# Side-chain replacements in a minibinder against XerC

The starting design is a 65-residue minibinder with three helices, modelled against the tyrosine recombinase XerC from Pseudomonadota. No binding measurements enter this account, and every structure and outcome is computed.

Target sequence: MNSSDPVVSPLRQRMLDDMRMRKLGAKTQTGYVRGVRRFAAFLGRSPDTASAEDLRRFQLDLVDQGATPATINSTLSALKFFFDVTLGQGELMAKVQSVRTPTRLPVVLSPEEVARLIAAAANIKHRTALAVAYGAGLRASEVCALKVGDVDSQRMVLRVEQGKGRKDRYALLPPVLLEQLRAWWRVAHAQGKMLPGGWLFPGLDPMDPLSPRQLNRAIHAAAEDARIDKRVSMHTLRKRLANPSGVRVMPLRS

Starting design: MTKEEKVEEIMRALDNQPLDQELSPEDMIERNIRWLKENLSPEEAKEKLEVLEEVLKRVREKKAQ

The predicted pose of the binder on its target:
């Protein structure tokens, strides 16, 4: 008789059998056992005795402990399998599934914080790129993909190329932003970095664009220099209190 | 992309109005060529210069018409 093997509870063995019958991968099975074990430790009793309120408290505890979204999601997936499949209590998890883990409120910068952030950029290229992201509501990748020809000073719009199979969209171009772009362009031209019809924001080499990675580094450095105590990213800069659809879409005309 | 495809892409882009309309395409290309020669090794600059020098040639030919 082999007495050195750990005793697997009937409930855990049933869960293991259920996972094997469904051909879940070994990594998934290990993760699911871990998630249910974590819940059992939180509960202090057998997890089959859990109520909907116990599950709600556990979700809140994961958030309060600072668990990553990936950890929370994998743990909830483990519990969903356990209750739905092993215990046959899918109604319990249906109630919990409708309760989302609270997230932090979106970081929103005041107009004063935005002005300090943009002014703190290390050079006129980065300052102007950040100003475009804020003033026209563009993503980092969209700013970096702009070409000089995408600026339409007659219609006061920026053409923003969309991804595969999508029509271009237009963002409104505030007059103050156009003047900032013209100032940048004169500097870039004097430096020999403004290729005709080329990138609006070139990298070191005028044949290459500024990369989103470089722009993300620039905003992080600017936020630190501006002493903004909030976690700032290019997404943060694009978000503002105004209507998210404030960027107007106009038909593409040649 | 081939050299010809790169040249044609830049030539098509030059048909769009530039952001600052007081700057000539010829002057911009000349400044880019100078930057490449001053800031990159000959090996790093070689293919880029071949493209830009051909663009410059075509810009000058188009201007002369």
């Amino acid at each position: 008789m082999n007495s050195s093997d750990p005793v697997v509870s009937p409930l855990r063995q049933r869960m293991l059998d259920d996972m094997r019958m469904r051909k879940l991968g070994a990594k998934t099975q290990t993760g699911y056992v871990r998630g249910v074990r974590r819940f059992a430790a939180f509960l202090g009793r057998s997890p089959d005795t859990a109520s909907a309120e116990d599950l709600r408290r556990f979700q809140l505890d994961l958030v309060d402990q600072g668990a990553t979204p990936a950890t929370i999601n994998s743990t909830l997936s483990a519990l969903k399998f356990f209750f739905d499949v092993t215990l046959g209590q899918g109604e319990l998890m249906a109630k919990v599934q409708s309760v989302r883990t609270p997230t932090r409120l979106p970081v929103v910068l005041s107009p004063e914080e935005v002005a300090r952030l943009i002014a703190a950029a290390a050079n006129i290229k980065h300052r102007t790129a950040l100003a475009v992201a804020y003033g026209a509501g563009l993503r980092a990748s969209e700013v970096c993909a702009l070409k000089v020809g995408d600026v339409d000073s007659q219609r006061m719009v920026l053409r923003v190329e969309q991804g595969k199979g999508r029509k271009d969209r237009y963002a409104l171009l505030p007059p103050v932003l156009l003047e900032q772009l013209r100032a940048w362009w004169r500097v870039a031209h004097a430096q020999g970095k403004m290729l005709p019809g080329g990138w609006l924001f070139p990298g070191l080499d005028p044949m290459d664009p500024l990369s989103p990675r470089q722009l993300n580094r620039a905003i992080h450095a600017a936020a630190e220099d501006a002493r903004i105590d909030k976690r700032v990213s290019m997404h943060t800069l694009r978000k503002r209190l105004a209507n998210p659809s404030g960027v107007r879409v106009m038909p593409l005309r040649s | 992309m081939t050299k010809e495809e790169k040249v044609e892409e830049i030539m098509r882009a030059l048909d769009n109005q530039p952001l600052d309309q007081e700057l000539s395409p010829e002057d911009m290309i000349e400044r880019n060529i100078r930057w490449l020669k001053e800031n990159l090794s000959p090996e790093e600059a070689k293919e880029k210069l071949e493209v830009l020098e051909e663009v410059l040639k075509r810009v000058r030919e188009k201007k002369a018409q």

The binder's first helix lies against target P196 and G197, and its E9 forms a salt bridge with target K147. The following loop sets L19 among target V148, V151, L181, R182 and W185. The second helix runs from target H189 across the loop spanning G192 to P196, and rests W35 against target L204, D205 and P206. From the third helix, K48 reaches target D205 and M207.

Each variant carries one replacement in the binder and is compared with the working design, the best one up to that point.

## M28→Q

With M28→Q, in the second helix, the modelled interface improves greatly. Methionine packed against target W185, H189, M194 and P196, whereas glutamine keeps only H189. Elsewhere, binder I10 gains target P196 and the backbone of binder P18 hydrogen-bonds to target S153, although some polar contacts disappear. A polar amide may suit this spot beside a histidine and loop backbone, but the contacts do not clearly explain so large a gain. Q28 is carried forward.

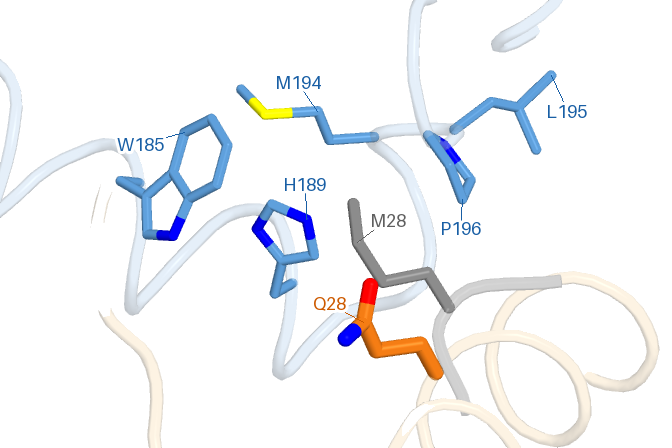
M28→Q near target W185, H189, M194, L195 and P196, with the old side chain gray, the new one orange and target residues blue. Throughout, dashed lines are the polar contacts of just the one model drawn; the text counts only contacts that most of the models share.

## R31→F

R31→F, also in the second helix, is predicted to be severely damaging. Arginine lay against target A190 and hydrogen-bonded to its backbone; with phenylalanine, the binder has no reliable placement. An aromatic ring cannot supply that bond, which may account for the loss.

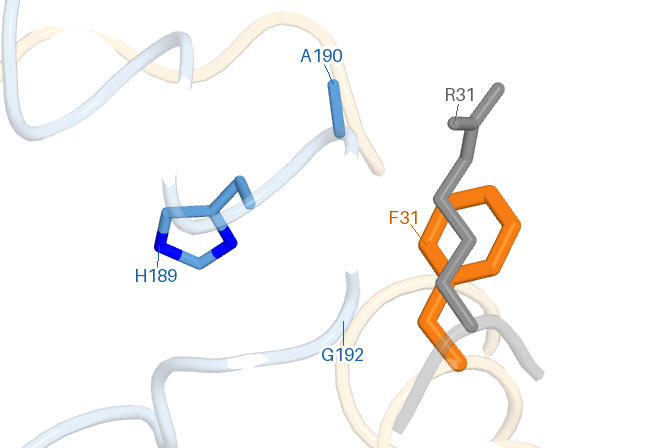
R31→F beside target H189, A190 and G192.

## A13→G

A13→G, in the first helix, comes out ahead in the prediction. Alanine packed on target P196, while glycine only grazes P196 and G197. Binder E9 recovers its salt bridge with target K147, and binder P18 trades target S153 and W185 for V151 and R182. Removing the methyl group may let the helix settle differently, outweighing glycine's usual cost to helix stability. G13 joins the working design.

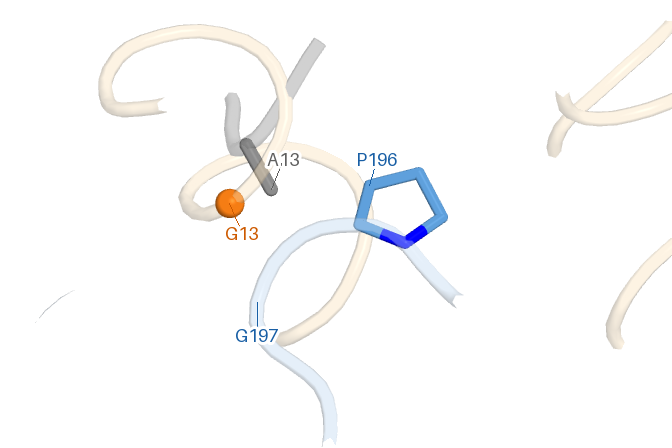
A13→G next to target P196 and G197.

## L19→N

The loop replacement L19→N makes the binder much less likely to bind, by the model. Leucine nestled among target V151, L181, R182 and W185, but asparagine holds no lasting contact, and neighbouring P18 loses its hold on target V151 and R182. A polar amide is probably a poor match for this largely hydrophobic pocket.

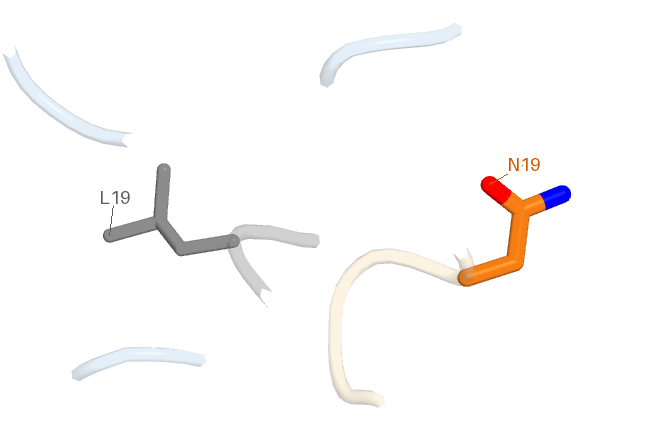
L19→N with the old binder overlaid on the new pose, and no target residue close enough to draw.

## D20→Y

D20→Y, in the same loop, falls far behind in the prediction. Tyrosine keeps aspartate's contact with target W185 and adds H189, yet binder P18 lets go of target V151 and R182, and binder L19 of target L181. The large ring seems to gain its contact by displacing the loop.

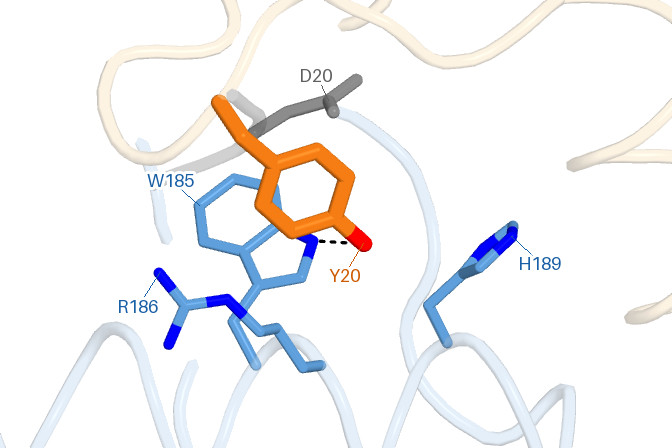
D20→Y beside target W185, R186 and H189.

## P18→Y

The modelled interface deteriorates sharply with P18→Y. This loop proline packed on target V148 and V151, with a backbone hydrogen bond to target R182. Tyrosine touches G149 and V151 but lacks the bond, and binder L19 slips off target L181. Proline's compact, rigid ring plausibly holds the loop in a shape that fits.

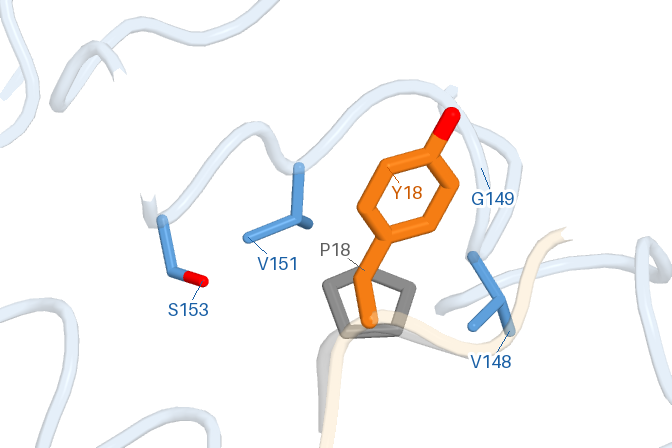
P18→Y among target V148, G149, V151 and S153.

## L14→Q

In the first helix, L14→Q is predicted to be highly damaging. Both side chains pack on target P196, so the direct contact explains little. However, binder L19 loses target L181, and the backbone bond to target R182 passes from binder P18 to L19. Leucine may support the adjoining loop through hydrophobic packing that glutamine cannot match.

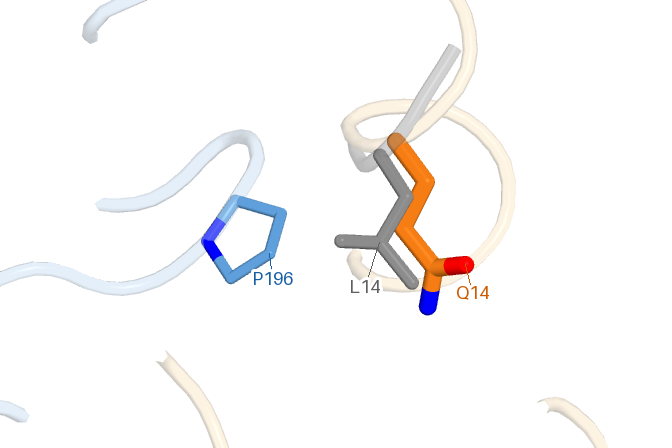
L14→Q against target P196.

## Q21→D

Q21→D, in the loop, is predicted to be tolerated, with essentially no change. Glutamine only brushed target R182 and R186, and aspartate forms no steady contact despite its complementary charge. The position appears peripheral, and the working design keeps Q21.

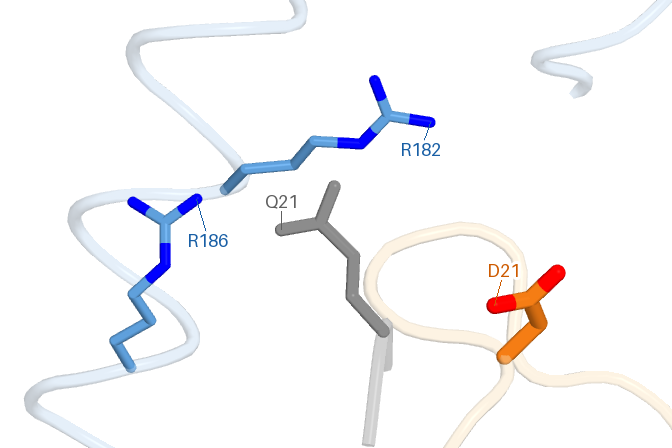
Q21→D near target R182 and R186.

## I29→Y

By the model, I29→Y leaves the binder far less likely to bind. Isoleucine, in the second helix, packed on target P196; the tyrosine variant yields no dependable pose. The longer, rigid side chain may not fit where the helix meets this proline.

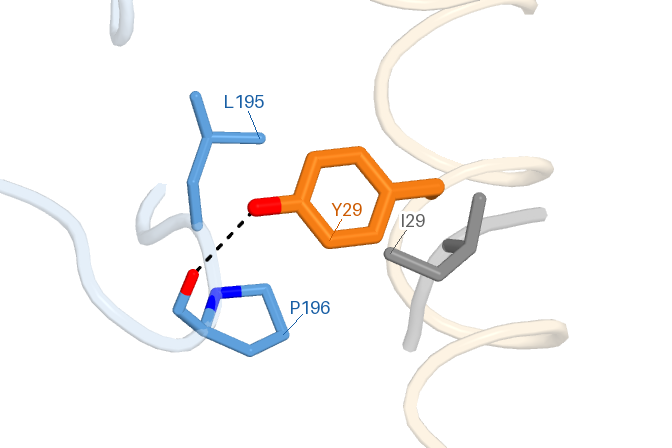
I29→Y beside target L195 and P196.

## L36→K

L36→K, in the second helix, comes out far behind in the prediction. Leucine scarcely reached target D205, whereas lysine forms a salt bridge with it and packs on target M207. These contacts look favorable and do not explain the result. One possibility is that a charge is costly in a partly buried position.

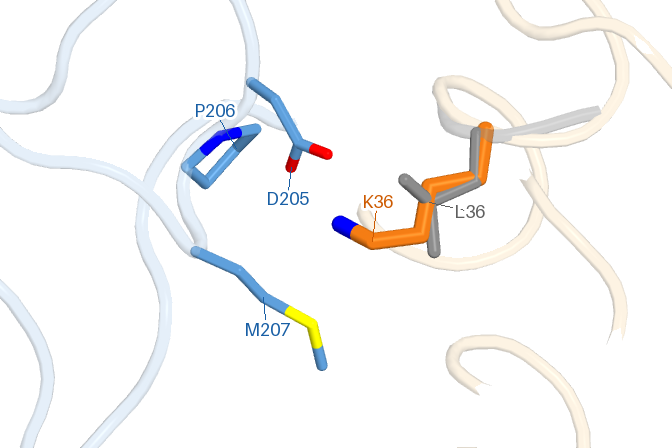
L36→K near target D205, P206 and M207.

## W35→L

With W35→L, the modelled interface deteriorates severely. From the second helix, tryptophan spanned target G192, K193, L204, D205 and P206, and without it the model cannot place the binder with confidence. Leucine is hydrophobic too, but presumably too small to bridge these two stretches of target loop.

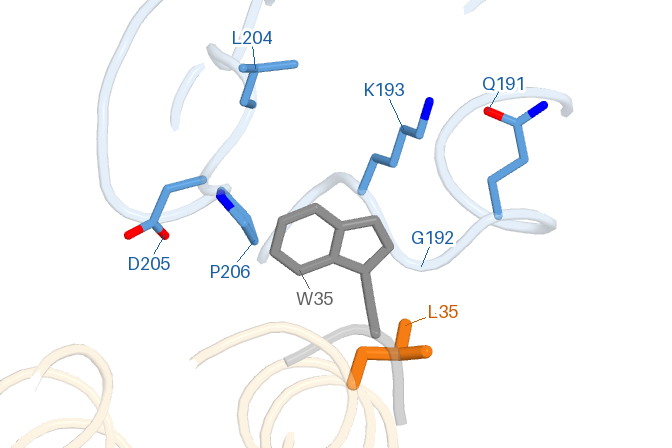
W35→L among target Q191, G192, K193, L204, D205 and P206.

## R31→F with G13 present

R31→F, now made in a design containing G13, is again predicted to be severely damaging. Here arginine packed on target H189 and bonded to the backbone of target A190, and phenylalanine once more leaves the pose uncertain. The agreement suggests that this site needs a flexible hydrogen-bond donor.

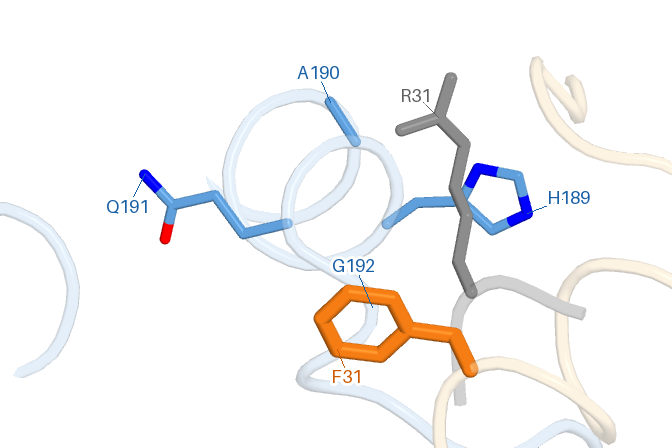
R31→F near target H189, A190, Q191 and G192.

## L52→H

L52→H, in the third helix, ends up far behind in the prediction. Leucine lay against target L195 and M207, while the histidine variant has no trustworthy pose. A polar ring probably suits these hydrophobic partners poorly, and it could also disturb the binder's own core.

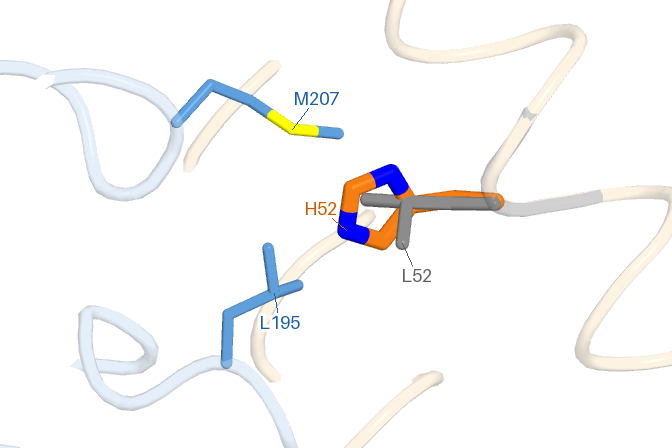
L52→H near target L195 and M207, with the variant overlaid on the earlier design's pose.

## N32→W

The binder is much less likely to bind with N32→W, according to the model. Asparagine, in the second helix, hydrogen-bonded to the backbone of target G192 and M194 and packed on target L195. With tryptophan, no convincing arrangement emerges. The small amide seems matched to this loop backbone, where an indole would crowd the site and could not reproduce the bonds.

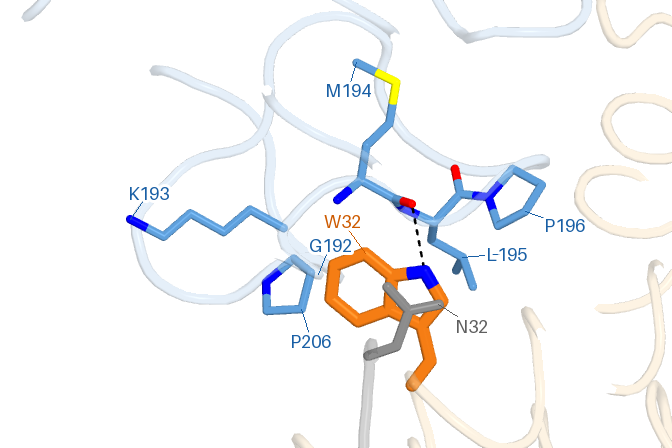
N32→W among target G192, K193, M194, L195, P196 and P206.

## L40→V

L40→V, in the loop after the second helix, is predicted to be damaging. Leucine made only glancing contact with target D205, and valine has no persistent partner. Farther away, binder P18 and D27 lose hydrogen bonds to target R182 and H189. The local contacts explain little; the shorter, branched side chain may alter the binder's internal packing.

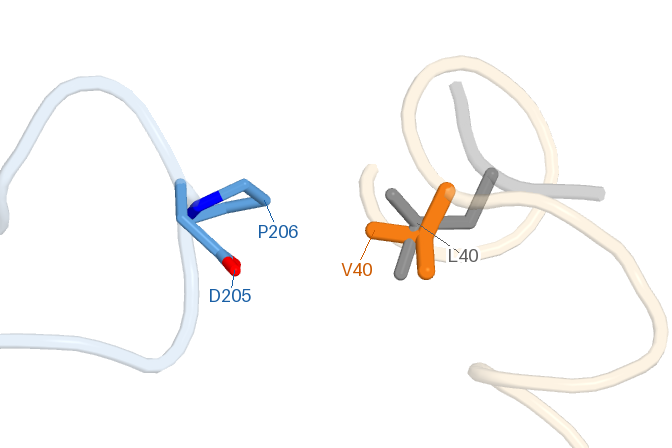
L40→V near target D205 and P206.

## L36→F

L36→F is predicted to be advantageous. Where leucine hardly met target D205, phenylalanine packs on target P206 and M207, although binder L52 gives up target L195. Lysine also reached M207 and fared badly, so the benefit probably comes from covering this patch with a broad, uncharged ring. F36 enters the working design.

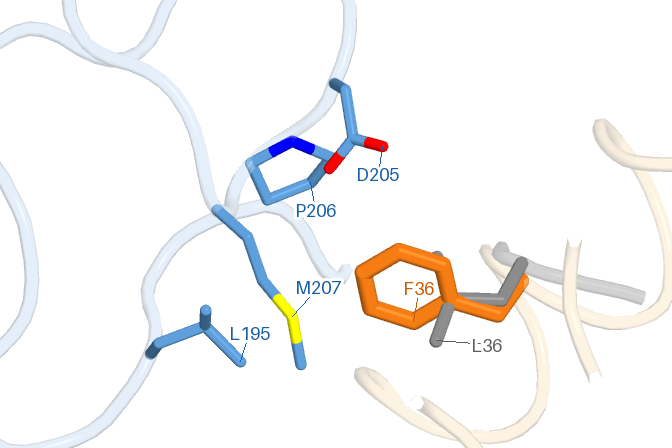
L36→F beside target L195, D205, P206 and M207.

## L19→S

L19→S comes out behind in the prediction. Leucine packed on target L181, R182 and W185 and bonded to R182 through its backbone; serine merely skims target Q154. Binder P18 again loses target V151 and R182, and a new salt bridge from binder D20 to target R182 does not compensate. As with asparagine, a polar side chain appears unable to anchor the loop.

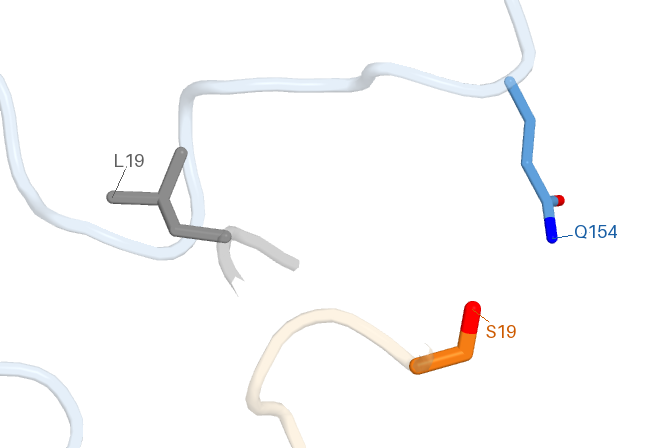
L19→S near target Q154, with the old binder overlaid on the new pose.

## The resulting design

The best design overall is M28→Q/A13→G/L36→F. It comes out far ahead of the start in the prediction, and its interface is modelled with confidence. In this model Q28 packs on target H189 and P196 and hydrogen-bonds to the backbone of target M194, a bond that could help explain its advantage over methionine.

Final sequence: MTKEEKVEEIMRGLDNQPLDQELSPEDQIERNIRWFKENLSPEEAKEKLEVLEEVLKRVREKKAQ

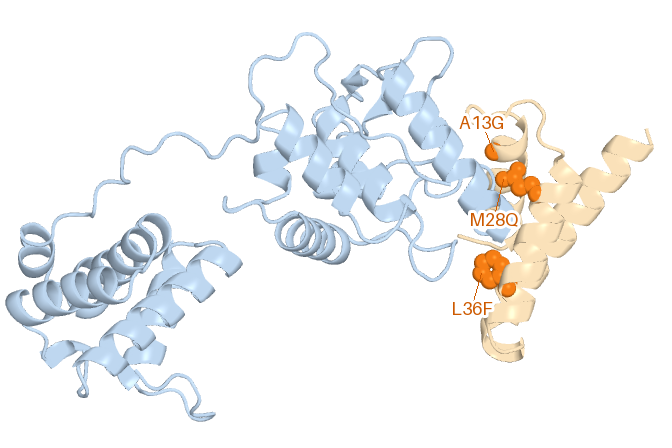
The whole final complex, with the target pale blue, the binder pale orange and side chains that differ from the start as orange spheres.

## What the target asks of a binder

The predictions favor hydrophobic anchors at both ends of the site. At one end, binder P18 sits on target V148 and V151, and L19 on target L181, R182 and W185. At the other, the broad rings of W35 and F36 together cover target L204 to M207, supported by the aliphatic L52.

Between these anchors, the models prefer polar side chains that can bond to the target's backbone: Q28 to M194, R31 to A190, and N32 to G192 and M194. Around target P196, they favor aliphatic residues at binder positions 14 and 29 and glycine at 13. Leucine is preferred to valine at 40, while 21 accepts glutamine or aspartate.

The changes to avoid, by these predictions, are polar or charged side chains at 14, 19, 36 and 52, bulky aromatics at 18, 20, 29, 31 and 32, and a smaller side chain at 35. An added contact or salt bridge is not sufficient for a predicted gain, particularly when the binder's loop loses its grip in exchange.